Side-chain replacements in a nanobody against ribonuclease H

A surface of strands and helices poses a mixed chemical problem. Exposed backbone needs hydrogen-bond partners, nonpolar side chains favor burial, and the carboxylates between them are costly to strip of water. This site on ribonuclease H from the Rhizobium/Agrobacterium group presented all three to a nanobody. The structures and outcomes described here came from computation, not from experiment.

Target sequence: MNLRVVNLATEIPDLDEARQQALNPEPGRMDIYVDGSYDAGSGKGGWAFVAMSAEETLATGSGRFDGATNNALELVAALEAAKWASDQAKSYAITIWSDSAYVVEGSNYWLPIWKNNGWRRYNPNPRARNRGIPDQDLWKLLDRQLLENKLLTIAWCKGHQGNIGNELADQLAAAVYRR

Starting nanobody: EVQLVESGGGVVQPGGSLRLSCAASGFISSIDILYWYRQAAGIERELIASILSPRGIRYVDSVKGRFTISRDNSENTMYLQMNSLRAEDTGLYYCARFRIPVGSNGWYNRKELQYWGQGTLVTVSS

The two are predicted to dock like this:
Amino acid sequence: MNLRVVNLATEIPDLDEARQQALNPEPGRMDIYVDGSYDAGSGKGGWAFVAMSAEETLATGSGRFDGATNNALELVAALEAAKWASDQAKSYAITIWSDSAYVVEGSNYWLPIWKNNGWRRYNPNPRARNRGIPDQDLWKLLDRQLLENKLLTIAWCKGHQGNIGNELADQLAAAVYRR
Amino acid sequence: EVQLVESGGGVVQPGGSLRLSCAASGFISSIDILYWYRQAAGIERELIASILSPRGIRYVDSVKGRFTISRDNSENTMYLQMNSLRAEDTGLYYCARFRIPVGSNGWYNRKELQYWGQGTLVTVSS
Repeated sequence: MNLRVVNLATEIPDLDEARQQALNPEPGRMDIYVDGSYDAGSGKGGWAFVAMSAEETLATGSGRFDGATNNALELVAALEAAKWASDQAKSYAITIWSDSAYVVEGSNYWLPIWKNNGWRRYNPNPRARNRGIPDQDLWKLLDRQLLENKLLTIAWCKGHQGNIGNELADQLAAAVYRR
Repeated sequence: EVQLVESGGGVVQPGGSLRLSCAASGFISSIDILYWYRQAAGIERELIASILSPRGIRYVDSVKGRFTISRDNSENTMYLQMNSLRAEDTGLYYCARFRIPVGSNGWYNRKELQYWGQGTLVTVSS
């Protein structure tokens, strides 16, 4: 069935969401592919996500963010995907697929360690210690999304290997700043 | 708004072939996703194939190996080559476009961005 099991914001309001849960006791599943793109020569960058279910693209997100790093753009893509999931698809079990080790290891391994250490890293220079973890504000926002929606998972997806969602996310992330 | 017009439908015997075309009245971005759907009588419209790029192609299981989707961005046209046609392939075939906004920050839903053609009829009968 591919008839417009479509964007949750328009076809499944809060009342319809409750009806769907009653008819389908296990949550539906969705995959969101994220990517960032950065051109060091120009300083331009973009981020994107592509939300998919049952072979259909249900939503996309994208934006431009110049002056960032590649790691920051990858993280923004994951954060925007998580925000979309919490706002538009909260009843779904969702995997956010990233081809960034920074994002995947940060979200699955480093976040608990950073939180337990007061968002500080070891450094003999007190000024560096006080600045905290690179991209700390973005990590705090992502952490909040993961805590508030336990149906979100962030996992690694090998990039550039024929996955249509990852391919679209990669192309879209680049397209937002090439024009 | 860009209009989509399907053509190439017709009557064919089981085992036969048809090639459908979907022509756009104007520019289609290379990052837009293009789709073929079909609708048999009394059944809801179903997705059968999608294409982003030569390596970004998907098919539903019922058509894999028999149907081939392709696009020609220079002509703003998409194609569906249908081989080994069966009676259950009978239906109205639609092309659709999922427009990808470029240069805009934000979230976009399929409902807001998906545009449809009017359909072309394929009849497979013995």

Numbering is sequential along each chain and follows no antibody scheme. Every replacement was in the nanobody, and each candidate was built on and compared with the running best.

The first candidate carried R110F in CDR3. The arginine had formed a salt bridge with target E56, while lying against target L58 and pairing with its backbone. The replacement was computed to be unfavorable. No reliable pose emerged, so the lost charge pair was only a possible cause.

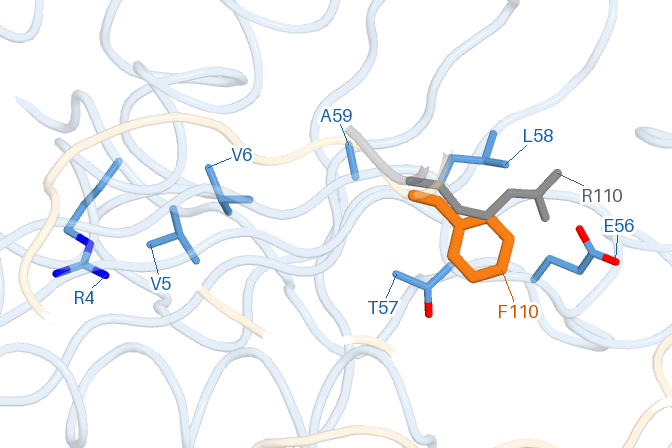
R110F is shown near target E56, T57 and L58, with the old side chain gray, the new one orange and target residues blue. These views use one predicted model apiece and draw its polar contacts as dashes; the text counts only contacts that most of the models share.

The next candidate combined R58L in CDR2 with N109Q in CDR3. R58 had paired with the charge of target E55 and rested on target I164, while N109 only grazed target L58, A59, W84 and Q88. The pair was predicted to be neutral and was not kept. Leucine lay against both of the arginine's partners, glutamine stayed peripheral, and binder S53 lost its hydrogen bond to target E167. Nonpolar contact may have offset the polar losses.

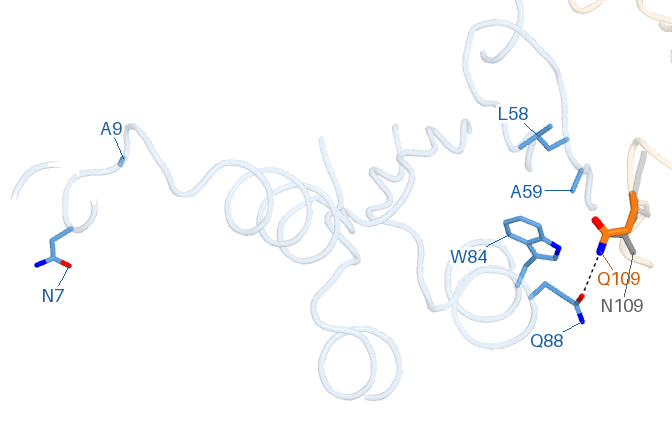
N109Q is shown with target L58, A59, W84 and Q88.

R110N put a short amide in place of the arginine that engaged target E56 and L58. This candidate ranked lower. It could not be placed with confidence, though asparagine plausibly lacked the reach and surface of a larger side chain.

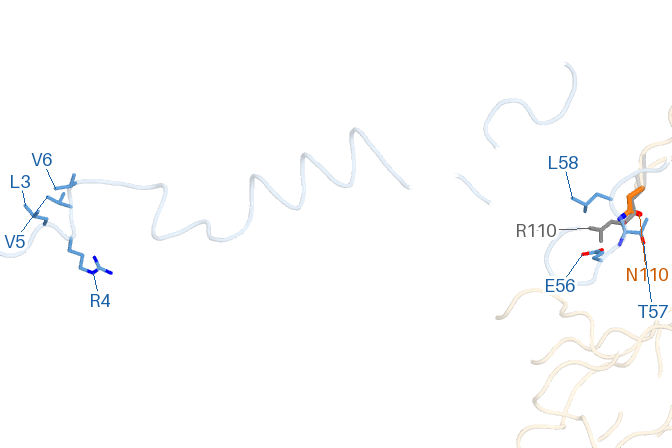
R110N appears beside target E56, T57 and L58.

R58Y and R110Y together removed the salt bridges to target E55 and E56. The candidate was predicted to bind more tightly and became the running best. Y58 rested against target E55. Y110 kept the backbone pairing, lay along target T57 through T60 and hydrogen-bonded to T60, which may explain why it fared differently from phenylalanine. Binder R55 gained bonds to target G162 and E167, and some packing was rearranged elsewhere. Neither tyrosine could be credited alone.

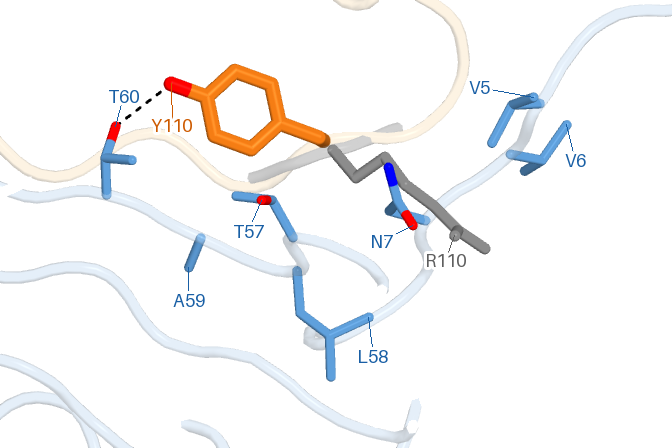
R110Y is drawn with target T57, L58, A59 and T60.

L52Q and L113S made two leucines polar. L52, in CDR2, had covered target E167 and L168, whereas L113 had no lasting target contact. The result ranked far lower. Q52 hydrogen-bonded to target Q171, but the nanobody shifted and its R55 lost both new bonds. An amide probably made a poor cover for this partly nonpolar helix face.

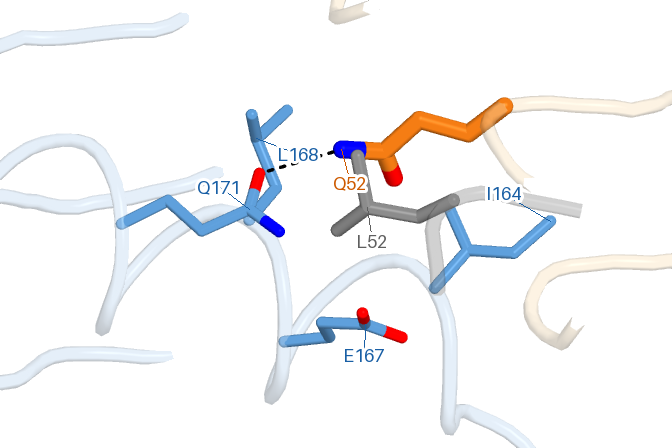
L52Q is shown with target I164, E167, L168 and Q171.

Y58I and Y108N replaced one tyrosine that touched target E55 and another whose backbone paired with target T60. Together they were predicted to be strongly deleterious. Without a dependable pose, the loss could not be traced to either position.

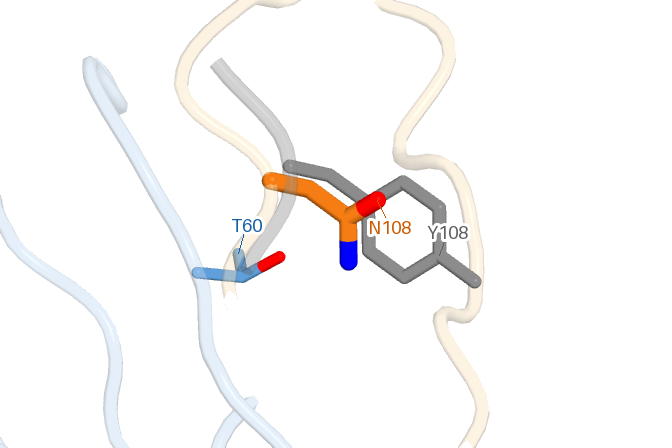
Y108N appears next to target T60.

S50Y came with N109V. S50, in CDR2, had only brushed target I164, while N109 in the running best hydrogen-bonded to target W84 and Q88. Much weaker binding was predicted. Y50 reached target I164 and L168, valine made only glancing contacts, and the binding orientation moved. Crowding by the ring and loss of the amide may both have contributed.

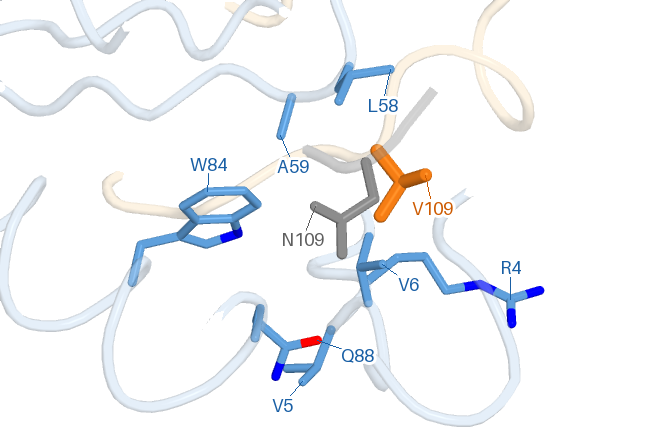
N109V is drawn with target L58, A59, W84 and Q88.

G56S and Y110R altered a CDR2 glycine that skimmed target G162, N163, I164 and E167, and the tyrosine lying along target T57 through T60. The combination was computed to be favorable and was carried forward. S56 nestled against target I164 and hydrogen-bonded to target E167, while R110 regained its salt bridge to target E56. Both offered partners to carboxylates, a likely benefit that could not be divided between them.

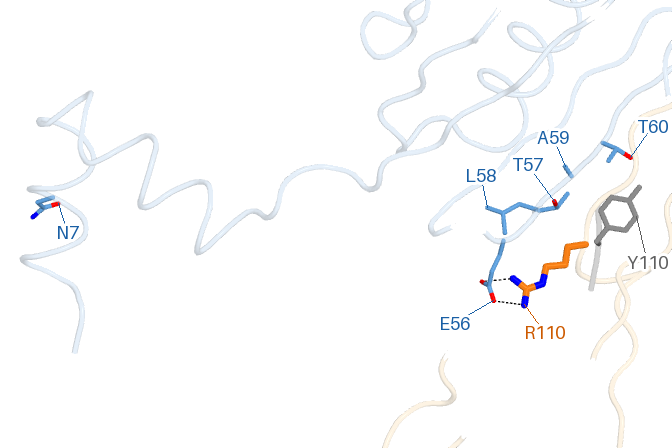
Y110R is shown with target E56, T57, L58 and T60.

Y58K and N105S changed the tyrosine on target E55 and a CDR3 asparagine that lay on target G63 and bonded to the backbone of target R64. These replacements were expected to hurt greatly. Lysine touched target E55 without forming a salt bridge, and serine retained only faint contact. Serine was perhaps too short to reach the backbone, although the missing ring could also have mattered.

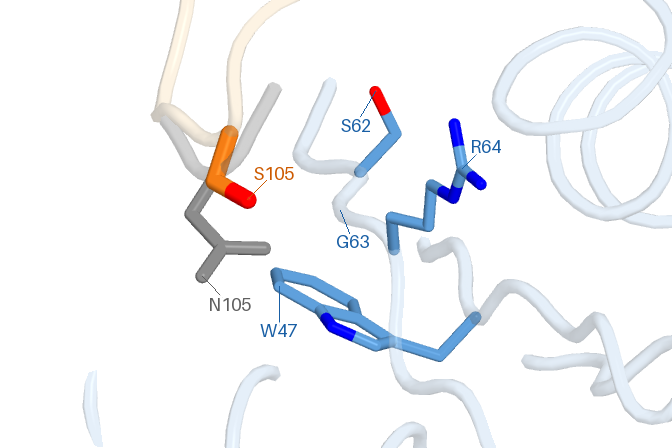
N105S appears with target S62, G63 and R64.

W107Q replaced a CDR3 tryptophan that sat among target F49, K83, W84 and D87 and hydrogen-bonded to target E80. The candidate ranked far lower. Glutamine kept only the F49 contact, and binder V102 came away from target A175 and V176. The indole apparently supplied a broad surface that a flexible amide could not match.

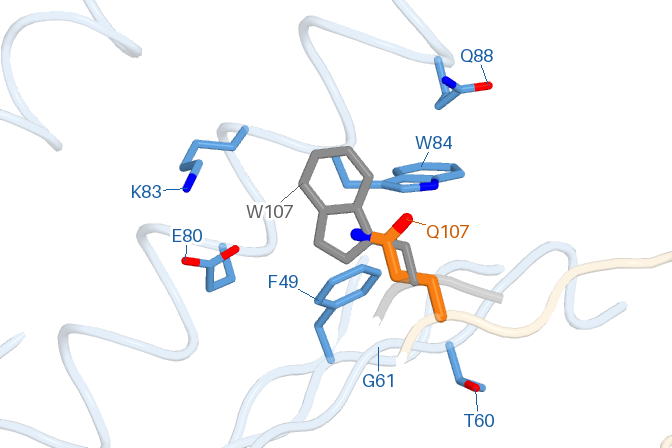
W107Q is shown among target F49, E80, K83 and W84.

W107T put a small branched residue into the same niche between target strand and helix. It was computed to be unfavorable. Threonine scarcely reached target F49 and W84, and binder V102 again lost its helix contacts, consistent with an underfilled site. New contacts from binder Y35 and F98 to target T57 and T60 may have made the penalty milder than glutamine's.

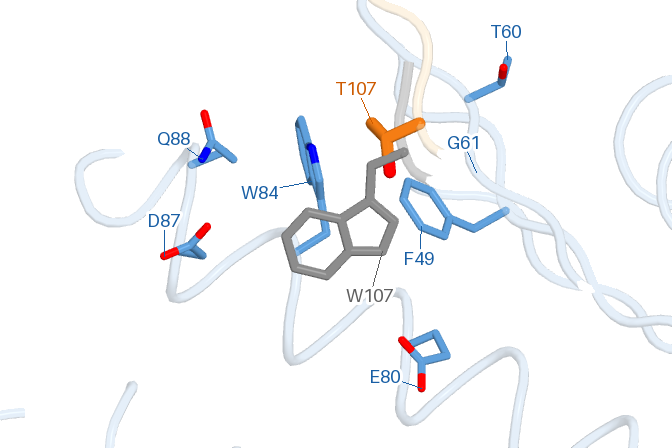
W107T is drawn with target F49, E80, W84 and D87.

L113N changed a CDR3 leucine that had no persistent partner on the target. The replacement was predicted to be beneficial and joined the running best. Asparagine had no such partner either, so the contacts did not explain the gain.

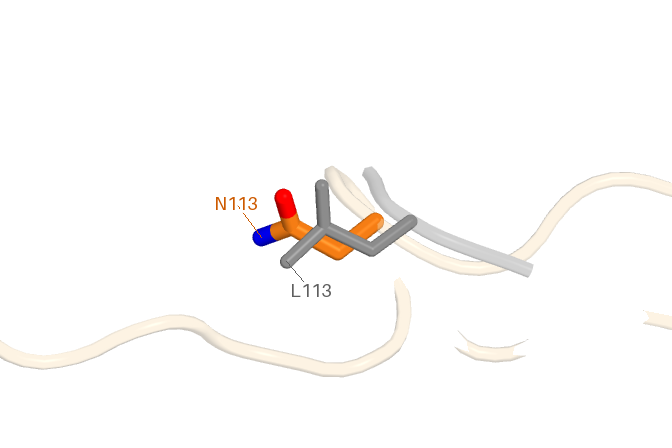
L113N is shown with no target residue close enough to be drawn.

V102W and G106S enlarged two CDR3 residues. The valine had touched target A175 and R179, and the glycine had paired with the backbone of target S62. This candidate was predicted to bind much more weakly. S106 preserved the pairing, but W102 held only R179, and binder I31 and S56 lost contacts with target Q171 and G162, respectively. Added bulk at either position may have disturbed the fit.

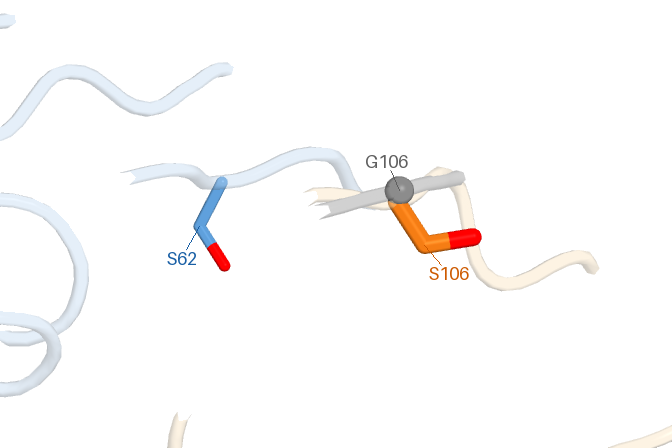
G106S appears beside target S62.

I100L and V102T altered the CDR3 residues facing target L168 and L172, and target A175 and R179, respectively. The pair ranked lower. Leucine kept the isoleucine's partners and added target T60, but threonine made no stable contact, and binder S56 lost its bond to target G162. Trading a valine methyl for a hydroxyl was the likelier cause, though it was not isolated.

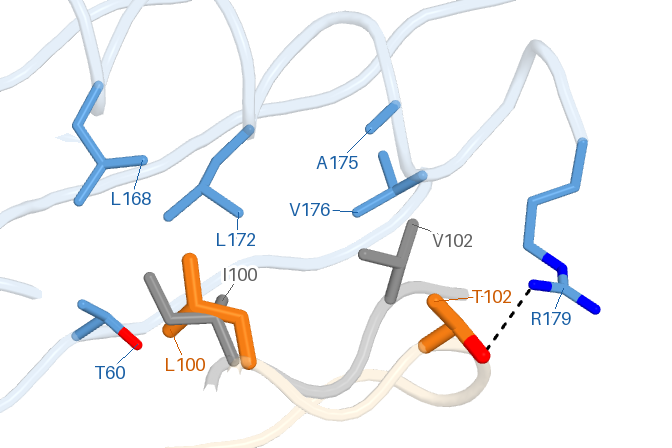
I100L and V102T are shown with target L168, L172, A175 and R179.

N109V, now alone, removed the amide that bonded to target W84 and Q88. It was expected to hurt. Valine merely grazed target L58 and A59, and binder F98 lost contact with the latter. The position seemed to favor a side chain capable of hydrogen bonding, which fitted the earlier tolerance of glutamine.

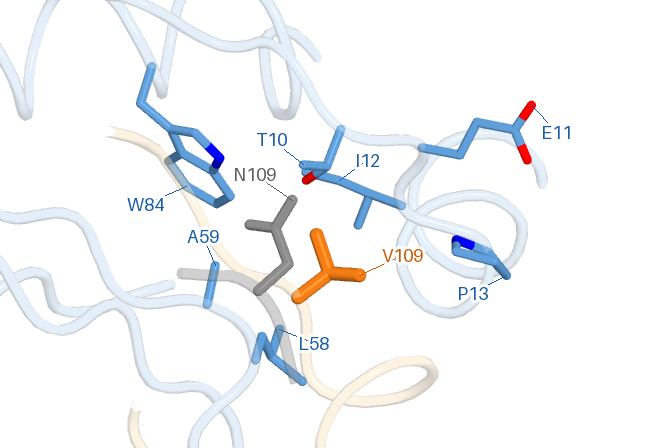
N109V is shown near target L58, A59 and W84.

S104G and Y108H changed a serine in light contact with target S62 and the tyrosine paired with target T60. The candidate ranked about level, leaving the running best in place. Both contacts persisted. Histidine was probably tolerated because the bond ran through the backbone, although the earlier candidate containing Y108N cautioned against assuming that any residue would serve.

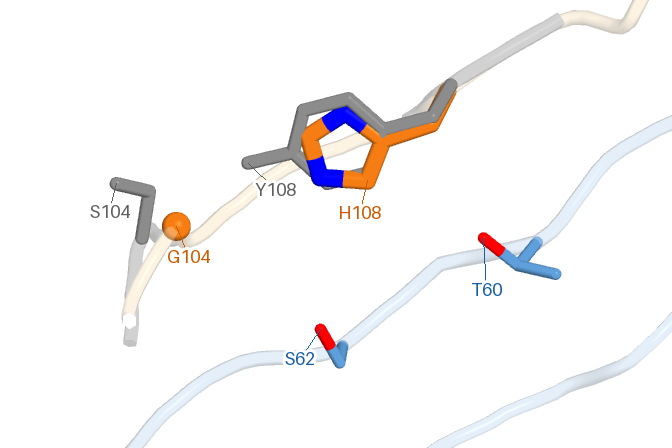
Y108H and S104G are drawn with target T60 and S62.

Y35Q and W107K replaced a CDR1 tyrosine bonded to the backbone of target T57 and the tryptophan beside target F49, E80 and W84. They were computed to be highly unfavorable. No trustworthy pose resulted, but the outcome agreed with the other losses of the indole, and Y35Q may have added to it.

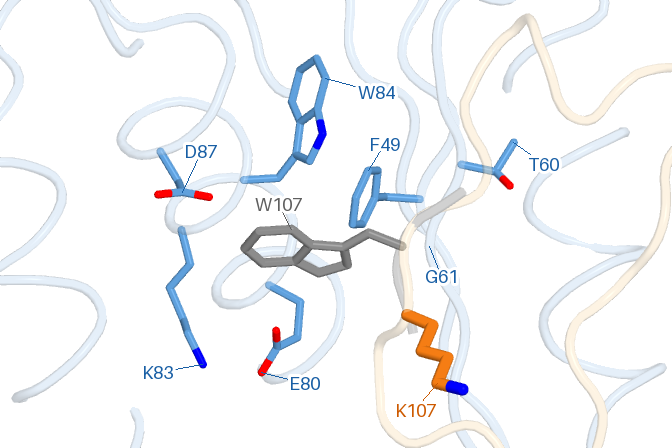
W107K appears among target F49, E80, K83, W84 and D87.

The best design overall carried G56S, R58Y and L113N, with arginine restored at position 110. It ranked far higher than the start, and its interface was predicted with confidence.

Final nanobody: EVQLVESGGGVVQPGGSLRLSCAASGFISSIDILYWYRQAAGIERELIASILSPRSIYYVDSVKGRFTISRDNSENTMYLQMNSLRAEDTGLYYCARFRIPVGSNGWYNRKENQYWGQGTLVTVSS

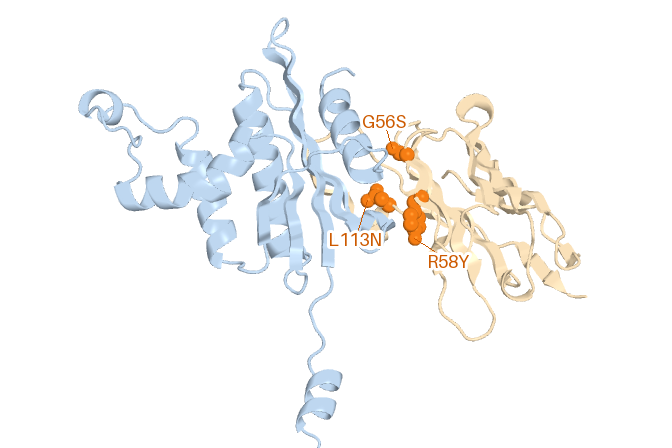
The whole final complex is shown with the target pale blue, the binder pale orange and the side chains that differ from the start as orange spheres.

The predictions favored a binder whose CDR3 backbone, at positions 106, 108 and 110, paired with target S62, T60 and L58. Around that pairing they favored tryptophan at 107 against target F49 and W84, an amide at 109 and, less certainly, asparagine at 105. Position 110 suited arginine facing target E56, with tyrosine workable in a candidate that also carried Y58.

On the target helix from I164 to A175, the preferred binder offered aliphatic side chains at 33, 52, 100 and 102, and small hydroxyl groups at 53 and 56 for target E167. It also had tyrosine at 58 against target E55 and, for reasons unexplained, asparagine at 113. The computed rankings argued against replacing W107, putting valine at 109, or putting phenylalanine or asparagine at 110. On the evidence of paired replacements only, they also discouraged polar residues at 52 and 102 and extra bulk at 50, 102 and 106.